Target, an NADH:ubiquinone oxidoreductase sequence from Pseudomonadaceae: MRTIRYALILVPFFLLANNPAFAGACLIESDDDQLPIRLCQQNMTIPDNLFHDSFCQPQIPERSFSITEVESCPAGAYGVCVGARTEGVGYQQSIYYYSDADDAKYLQVYCEDVSDGEWQVPAQ

Starting antibody Fv: VH: QVQLQQSGAELVRPGTSVKMSCKAAGYISDKRAWGWIKQRPGHGLEWIGDIYPKYDLINYNEKFKVKATLTADTSSVTAYMQLSSLTSEDSAIYYCTRSFKRAFEYWGQGTLVTVSA VL: DIVMTQSPSSLAMSVGQKVTLSCKSSQSLLNFLNNQNSLAWYQQKPGQSPKMLVYFASTRASGVPDRFIGSGSGTDFTLTISSVQAEDLADYFCQQYYVFPLTFGAGTKLELK

Co-folded model of the target and the binder:
Amino acid sequence: MRTIRYALILVPFFLLANNPAFAGACLIESDDDQLPIRLCQQNMTIPDNLFHDSFCQPQIPERSFSITEVESCPAGAYGVCVGARTEGVGYQQSIYYYSDADDAKYLQVYCEDVSDGEWQVPAQ
Amino acid sequence: QVQLQQSGAELVRPGTSVKMSCKAAGYISDKRAWGWIKQRPGHGLEWIGDIYPKYDLINYNEKFKVKATLTADTSSVTAYMQLSSLTSEDSAIYYCTRSFKRAFEYWGQGTLVTVSA
Amino acid sequence: DIVMTQSPSSLAMSVGQKVTLSCKSSQSLLNFLNNQNSLAWYQQKPGQSPKMLVYFASTRASGVPDRFIGSGSGTDFTLTISSVQAEDLADYFCQQYYVFPLTFGAGTKLELK
């Protein structure tokens, strides 16, 4: 006689309580070889739907982009604008830059003057 | 209260150069740019360029990059613009500005330049 | 270069009337990185330097009266004066600060009837 065992493997979705649905980050890459763009927006305080529908939406004329949703921005950024703000509403994100390190000075100025963020150079 | 005081009017001959100044009083963050704007009667406003002394960054409008030279002296809180090889097209009022997020929050009173044969 | 087109070129109004000024850009001014429109409005009274009224399309600069209302997004922007006052006689300019070179509209002259 075989004993019948109920194996109810209920994966508790505690991760549902801690799972920021697509709130992590978005990696943005241009397909244009002349001026390649590679940057990543790491969400901090922006509501998930607004982050994906409005912030992770590159709109540059005659350019196409790949948008990849990731949990966190990958390593290898030459500079990060930490806590970049949206005026008036206090939304914050960090922006990681990977392409064209010659832009670093311009991006630092934009980060600190326009976005009220803090420019950081990651350790290797 | 921030105030920008520009140097006085200039009457100059074609082919010469002129250098004007803009001195700030009051507190403005050192990360903000000094900007320069040209206004001719009936021609509106043209951005010449800006200088970010903290970052050693100068941005020129391509139309003006041969005409204008921007410098700044942080110790005297003064910005300068030199216009070279003057022609009648350079007769205008020139404003200095202090930026706020690339918009122009503070404006000087303007320097009138008249290029006359 | 981003071309800024303002209309009308001039407008005559009576005190107390509502005025709407148009500014259109040749490209979107909406910066996707911060979800804000990089557009400012300036007032220039006769014989005076310009004065900033609005930045980020809709944020009123400090000390600017509540009757000045900036709105719009993308390529289409407006400045509304809800009840025109005598001291509002001026030229009004829009300016984009999304990309270099920074560019201005040709302006709208507001005159009183």

Initially, VH lies against the target's helical stretch from K105 to V114. CDR-L1 of VL reaches target strand residues L39, Q41, T86, Q93 and I95, along with F55 and the loop around P58. Both chains meet target E87.

Numbering runs sequentially along each chain. Binder residues carry VH or VL; all others belong to the target. The structures and binding effects here are computed, not measured in a laboratory. Each mutant is compared with the reference, the best design so far.

## Mutant 1

Is complex formation favoured or disfavoured by VL N34L?

Prediction: Favoured. This CDR-L1 position keeps its backbone hydrogen bond to T86, and leucine adds packing against S115. Neighbouring VL L33 gains a backbone hydrogen bond to Q41, while VL Q36 stops packing on E87. A nonpolar side chain probably fits this spot better than an amide. The mutant becomes the reference.

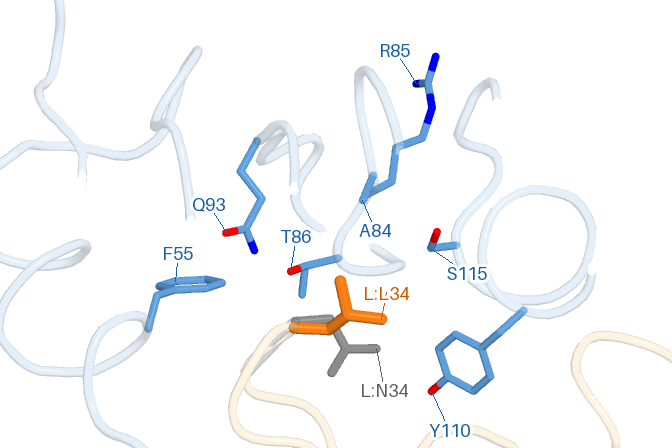
VL N34L near target T86 and S115, with the old side chain gray, the new one orange and target residues blue. These views use one predicted model apiece and draw its polar contacts as dashes; the discussion ignores those that don't recur across predictions.

## Mutant 2

Do VL L33V, N35K and Q36D strengthen or weaken the complex?

Prediction: They strengthen it. Valine keeps leucine's packing on L39, Q41 and I95, though the hydrogen bond to Q41 goes. Lysine still rests on F55 and adds hydrogen bonds to the S54 and Q57 backbone, plausibly through its longer reach. Aspartate retains the bond to the E87 backbone and packs on E87 instead of T86.

Nearby, VL L34 shifts from S115 to A84, and VL F32 trades Q57 for L39. VH K101 loses its E87 salt bridge. No single change can take the credit, and all three enter the reference.

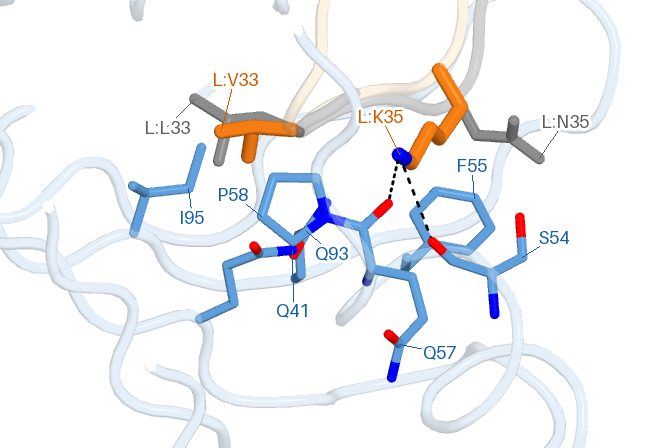
VL L33V and N35K with target Q41, S54, F55, Q57 and I95.

## Mutant 3

Is the mutant with VH F100L, VH E105R and VL F32Y a stronger or weaker binder?

Prediction: Weaker. Neither CDR-H3 position touches the target steadily, before or after. Tyrosine at VL 32 keeps P58 and I60 but loses phenylalanine's contacts with I37 and L39. VH R32 gains salt bridges to D113 and D116, apparently without compensating.

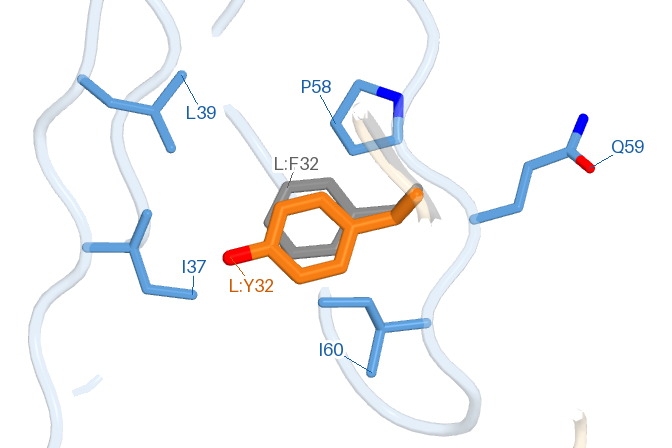
VL F32Y beside target I37, L39, P58 and I60.

## Mutant 4

How would VL F32Y alone change engagement with the target?

Prediction: It weakens engagement. Packing on I37 and L39 disappears again, as does that of VL D36 on E87. This change alone is enough to hurt, probably because the added hydroxyl sits poorly in a hydrophobic patch.

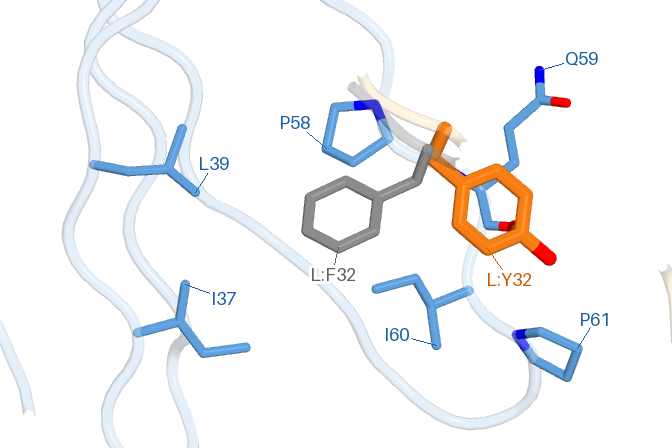
VL F32Y among target I37, L39 and P58 to P61.

## Mutant 5

Is complex formation favoured or disfavoured by VH D30E with VL V33I and L34D?

Prediction: Strongly disfavoured. VH 30 has no lasting contact either way, and isoleucine reproduces valine's contacts. Aspartate at VL 34 loses both the A84 packing and the T86 hydrogen bond, only grazing its surroundings. Charge in place of leucine is the likeliest cause, though it is not isolated.

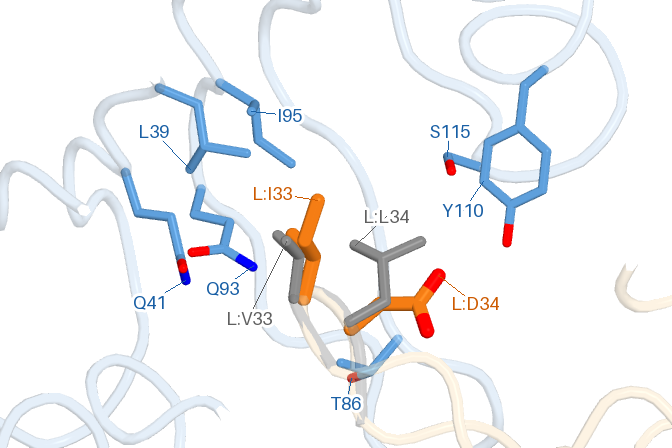
VL V33I and L34D near target L39, T86, I95 and S115.

## Mutant 6

Does VL L34N strengthen or weaken the complex?

Prediction: It weakens it greatly. Leucine packs on A84 and bonds to T86 through its backbone; with asparagine, no reliable binding arrangement emerges. Since the starting design has this same asparagine, the remodelled loop may depend more on leucine than the original does.

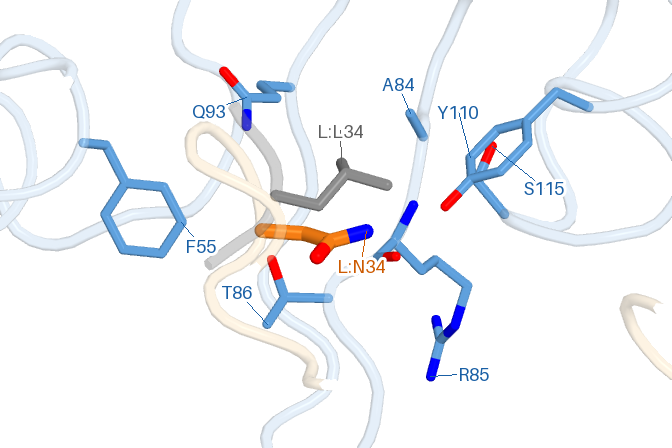
VL L34N, overlaid on the reference pose, near target A84, T86 and S115.

## Mutant 7

Is the mutant with VH Y55H, S99K and R102V a stronger or weaker binder?

Prediction: Much weaker. Histidine in CDR-H2 keeps Q108 and V109 but loses tyrosine's hydrogen bonds to K105 and E112. In CDR-H3, valine keeps V114 but loses Y110, and lysine at VH 99 finds no partner. VH K31 also lets go of E112. The shorter side chains at VH 55 and 102 seem to cover the helix less well.

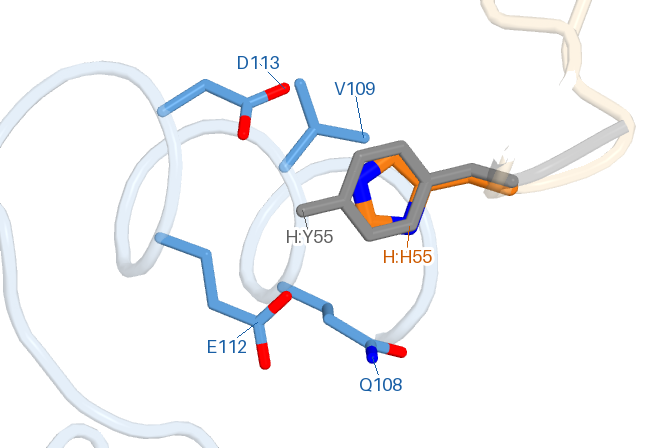
VH Y55H against target Q108, V109, E112 and D113.

## Mutant 8

How would VH K54Y change engagement with the target?

Prediction: It leaves engagement about unchanged. This CDR-H2 lysine only brushes E112, and tyrosine makes no persistent contact. VH K31 exchanges its packing and backbone bond with E112 for a salt bridge. VH 54 appears peripheral, and the reference keeps lysine.

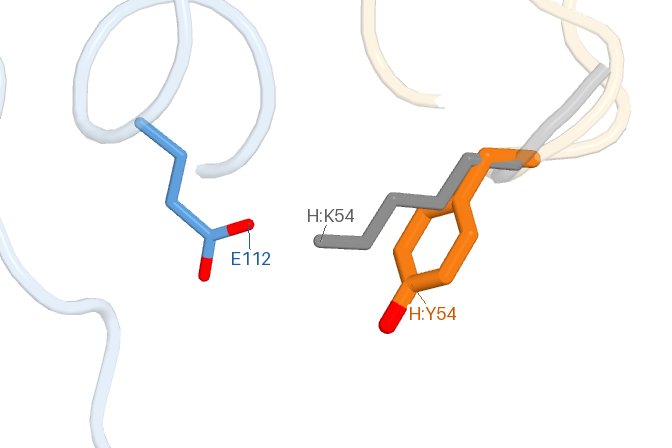
VH K54Y near target E112.

## Mutant 9

Is complex formation favoured or disfavoured by VH Y55E, VH L57Q and VL F56R?

Prediction: Strongly disfavoured. Glutamate gives up tyrosine's contacts along the helix and puts negative charge beside E112, where repulsion is likely. Glutamine keeps Y106 but loses K105, and VH K31 releases E112. Salt bridges from VL R56 in CDR-L2 to E87 and from VH R32 to D113 do not rescue the mutant.

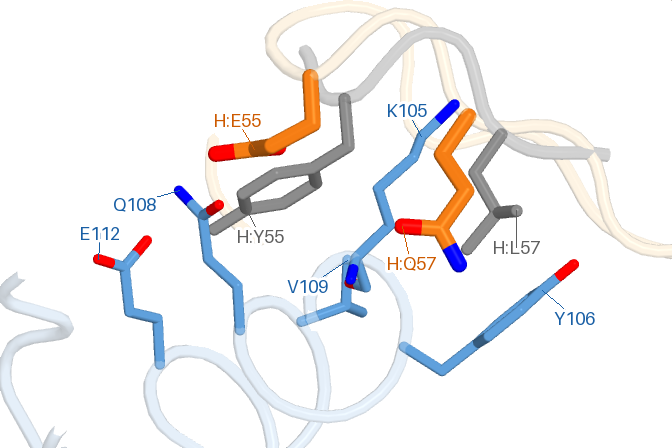
VH Y55E and L57Q with target K105, Y106, V109 and E112.

## Mutant 10

Do VH D56W, VL L34V and VL K35N strengthen or weaken the complex?

Prediction: They weaken it greatly. VH 56 hardly meets K105 with either side chain. Valine keeps the T86 bond but loses A84, and asparagine keeps F55 but loses the S54 and Q57 bonds. VL F32 and V33 also slip off L39, suggesting that the shorter side chains loosen the whole loop.

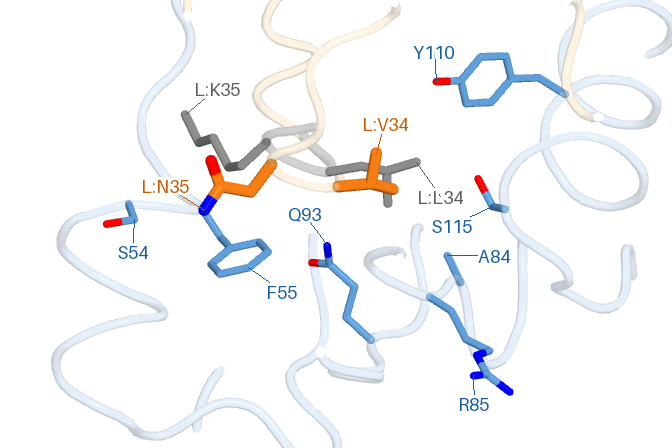
VL L34V and K35N near target S54, F55 and A84.

## Mutant 11

Is the mutant with VH R32N, VL F32L and VL V33I a stronger or weaker binder?

Prediction: Weaker. Asparagine in CDR-H1 gains a hydrogen bond to D113, and isoleucine again matches valine's contacts. Leucine picks up Q59 but, like tyrosine, loses I37 and L39. Phenylalanine's shape may therefore matter as well as its hydrophobicity.

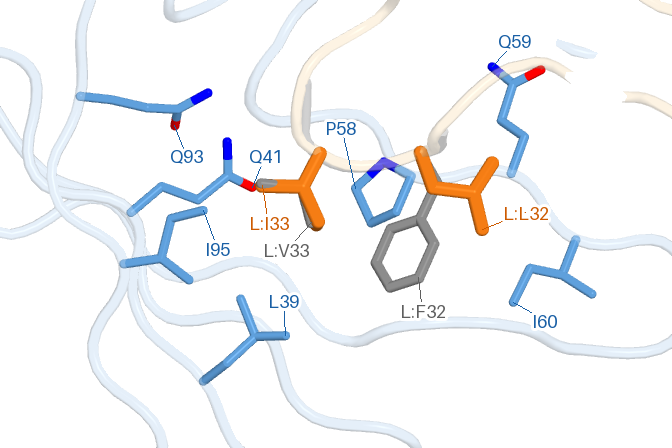
VL F32L and V33I with target L39, P58, Q59, I60 and I95.

## Mutant 12

How would VL V33T, L34Q and D36K change engagement with the target?

Prediction: They weaken engagement sharply. The complex has no dependable pose, so new contacts cannot be read. Polar groups replace the side chains that pack on L39, I95 and A84, which may explain it, but the charge reversal at VL 36 could also contribute.

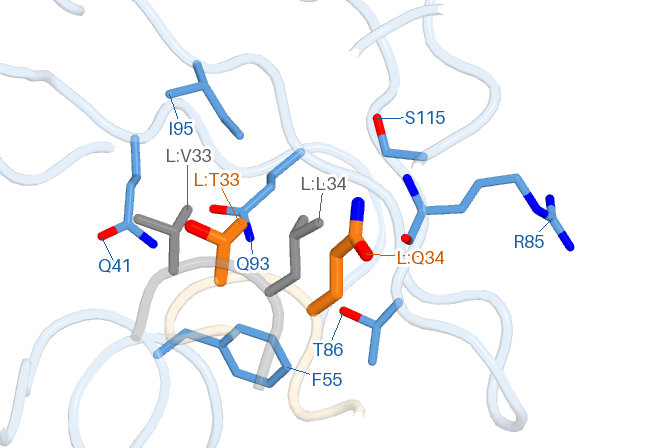
VL V33T and L34Q, overlaid on the reference pose, near target Q41, T86 and I95.

## Mutant 13

Is complex formation favoured or disfavoured by VH K31Y, VH Y52D and VL Y55D?

Prediction: Strongly disfavoured. Replacing the CDR-H1 lysine removes its contacts with E112 and D113 and its D116 salt bridge. Aspartate at VH 52 abandons V109 and sits close to negative D113, while VH R102 loses Y110 and V114. The VL 55 framework position has little contact to lose. Poorer charge matching with the acidic helix is a plausible cause.

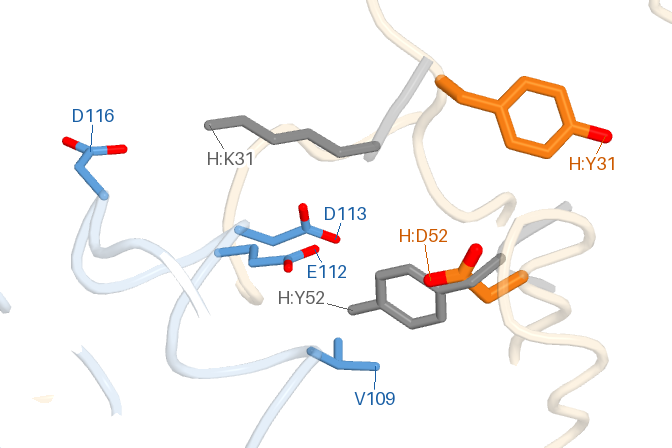
VH K31Y and Y52D with target V109, E112, D113 and D116.

## Mutant 14

Do VH R32G, VH Y52K and VL Y55F strengthen or weaken the complex?

Prediction: They weaken it. Lysine keeps the V109 packing and adds a D113 salt bridge, VH K101 regains E87, and the other two positions remain marginal. These contacts do not explain the decline.

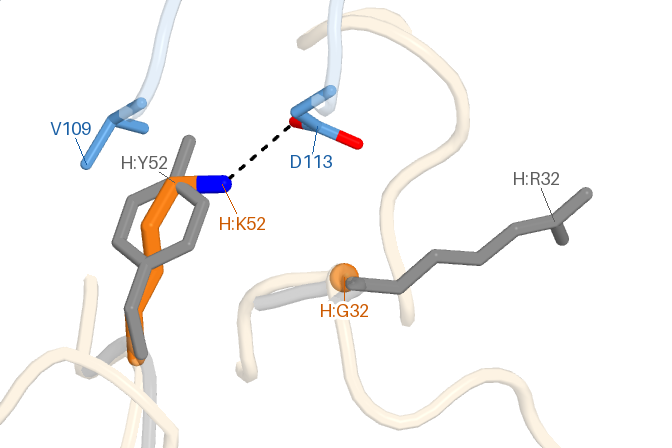
VH Y52K and R32G near target V109 and D113.

## The resulting design

Mutant 2 is the overall best, carrying VL L33V, N34L, N35K and Q36D. Its modelled interface is confident, and it is predicted to bind far better than the start.

Final sequence: VH: QVQLQQSGAELVRPGTSVKMSCKAAGYISDKRAWGWIKQRPGHGLEWIGDIYPKYDLINYNEKFKVKATLTADTSSVTAYMQLSSLTSEDSAIYYCTRSFKRAFEYWGQGTLVTVSA VL: DIVMTQSPSSLAMSVGQKVTLSCKSSQSLLNFVLKDNSLAWYQQKPGQSPKMLVYFASTRASGVPDRFIGSGSGTDFTLTISSVQAEDLADYFCQQYYVFPLTFGAGTKLELK

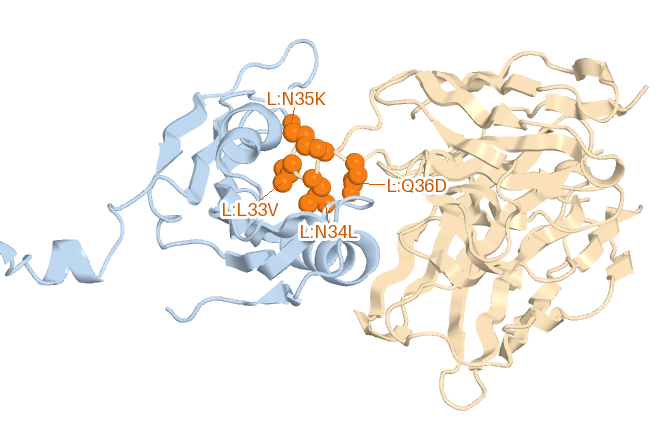
The final complex, with the target pale blue, the binder pale orange and changed side chains as orange spheres.

## What does this target want?

In CDR-L1, the predictions favour phenylalanine at VL 32 against I37, L39, P58 and I60, and leucine at VL 34 beside A84. Both are supported by single changes. Evidence from combined changes favours an aliphatic residue at VL 33 on L39 and I95, lysine at VL 35 reaching the S54 and Q57 backbone, and aspartate at VL 36 by E87.

Along the helix, again from combined changes, they favour keeping tyrosines at VH 52 and 55, leucine at VH 57, arginine at VH 102 and lysine at VH 31. VH K31 and the untested VH K101 both pair with D116.

They argue against polar side chains at VL 32 or 34, shortening VL 34 and 35, and acidic residues facing E112 or D113. Extra salt bridges do not by themselves signal better predicted binding.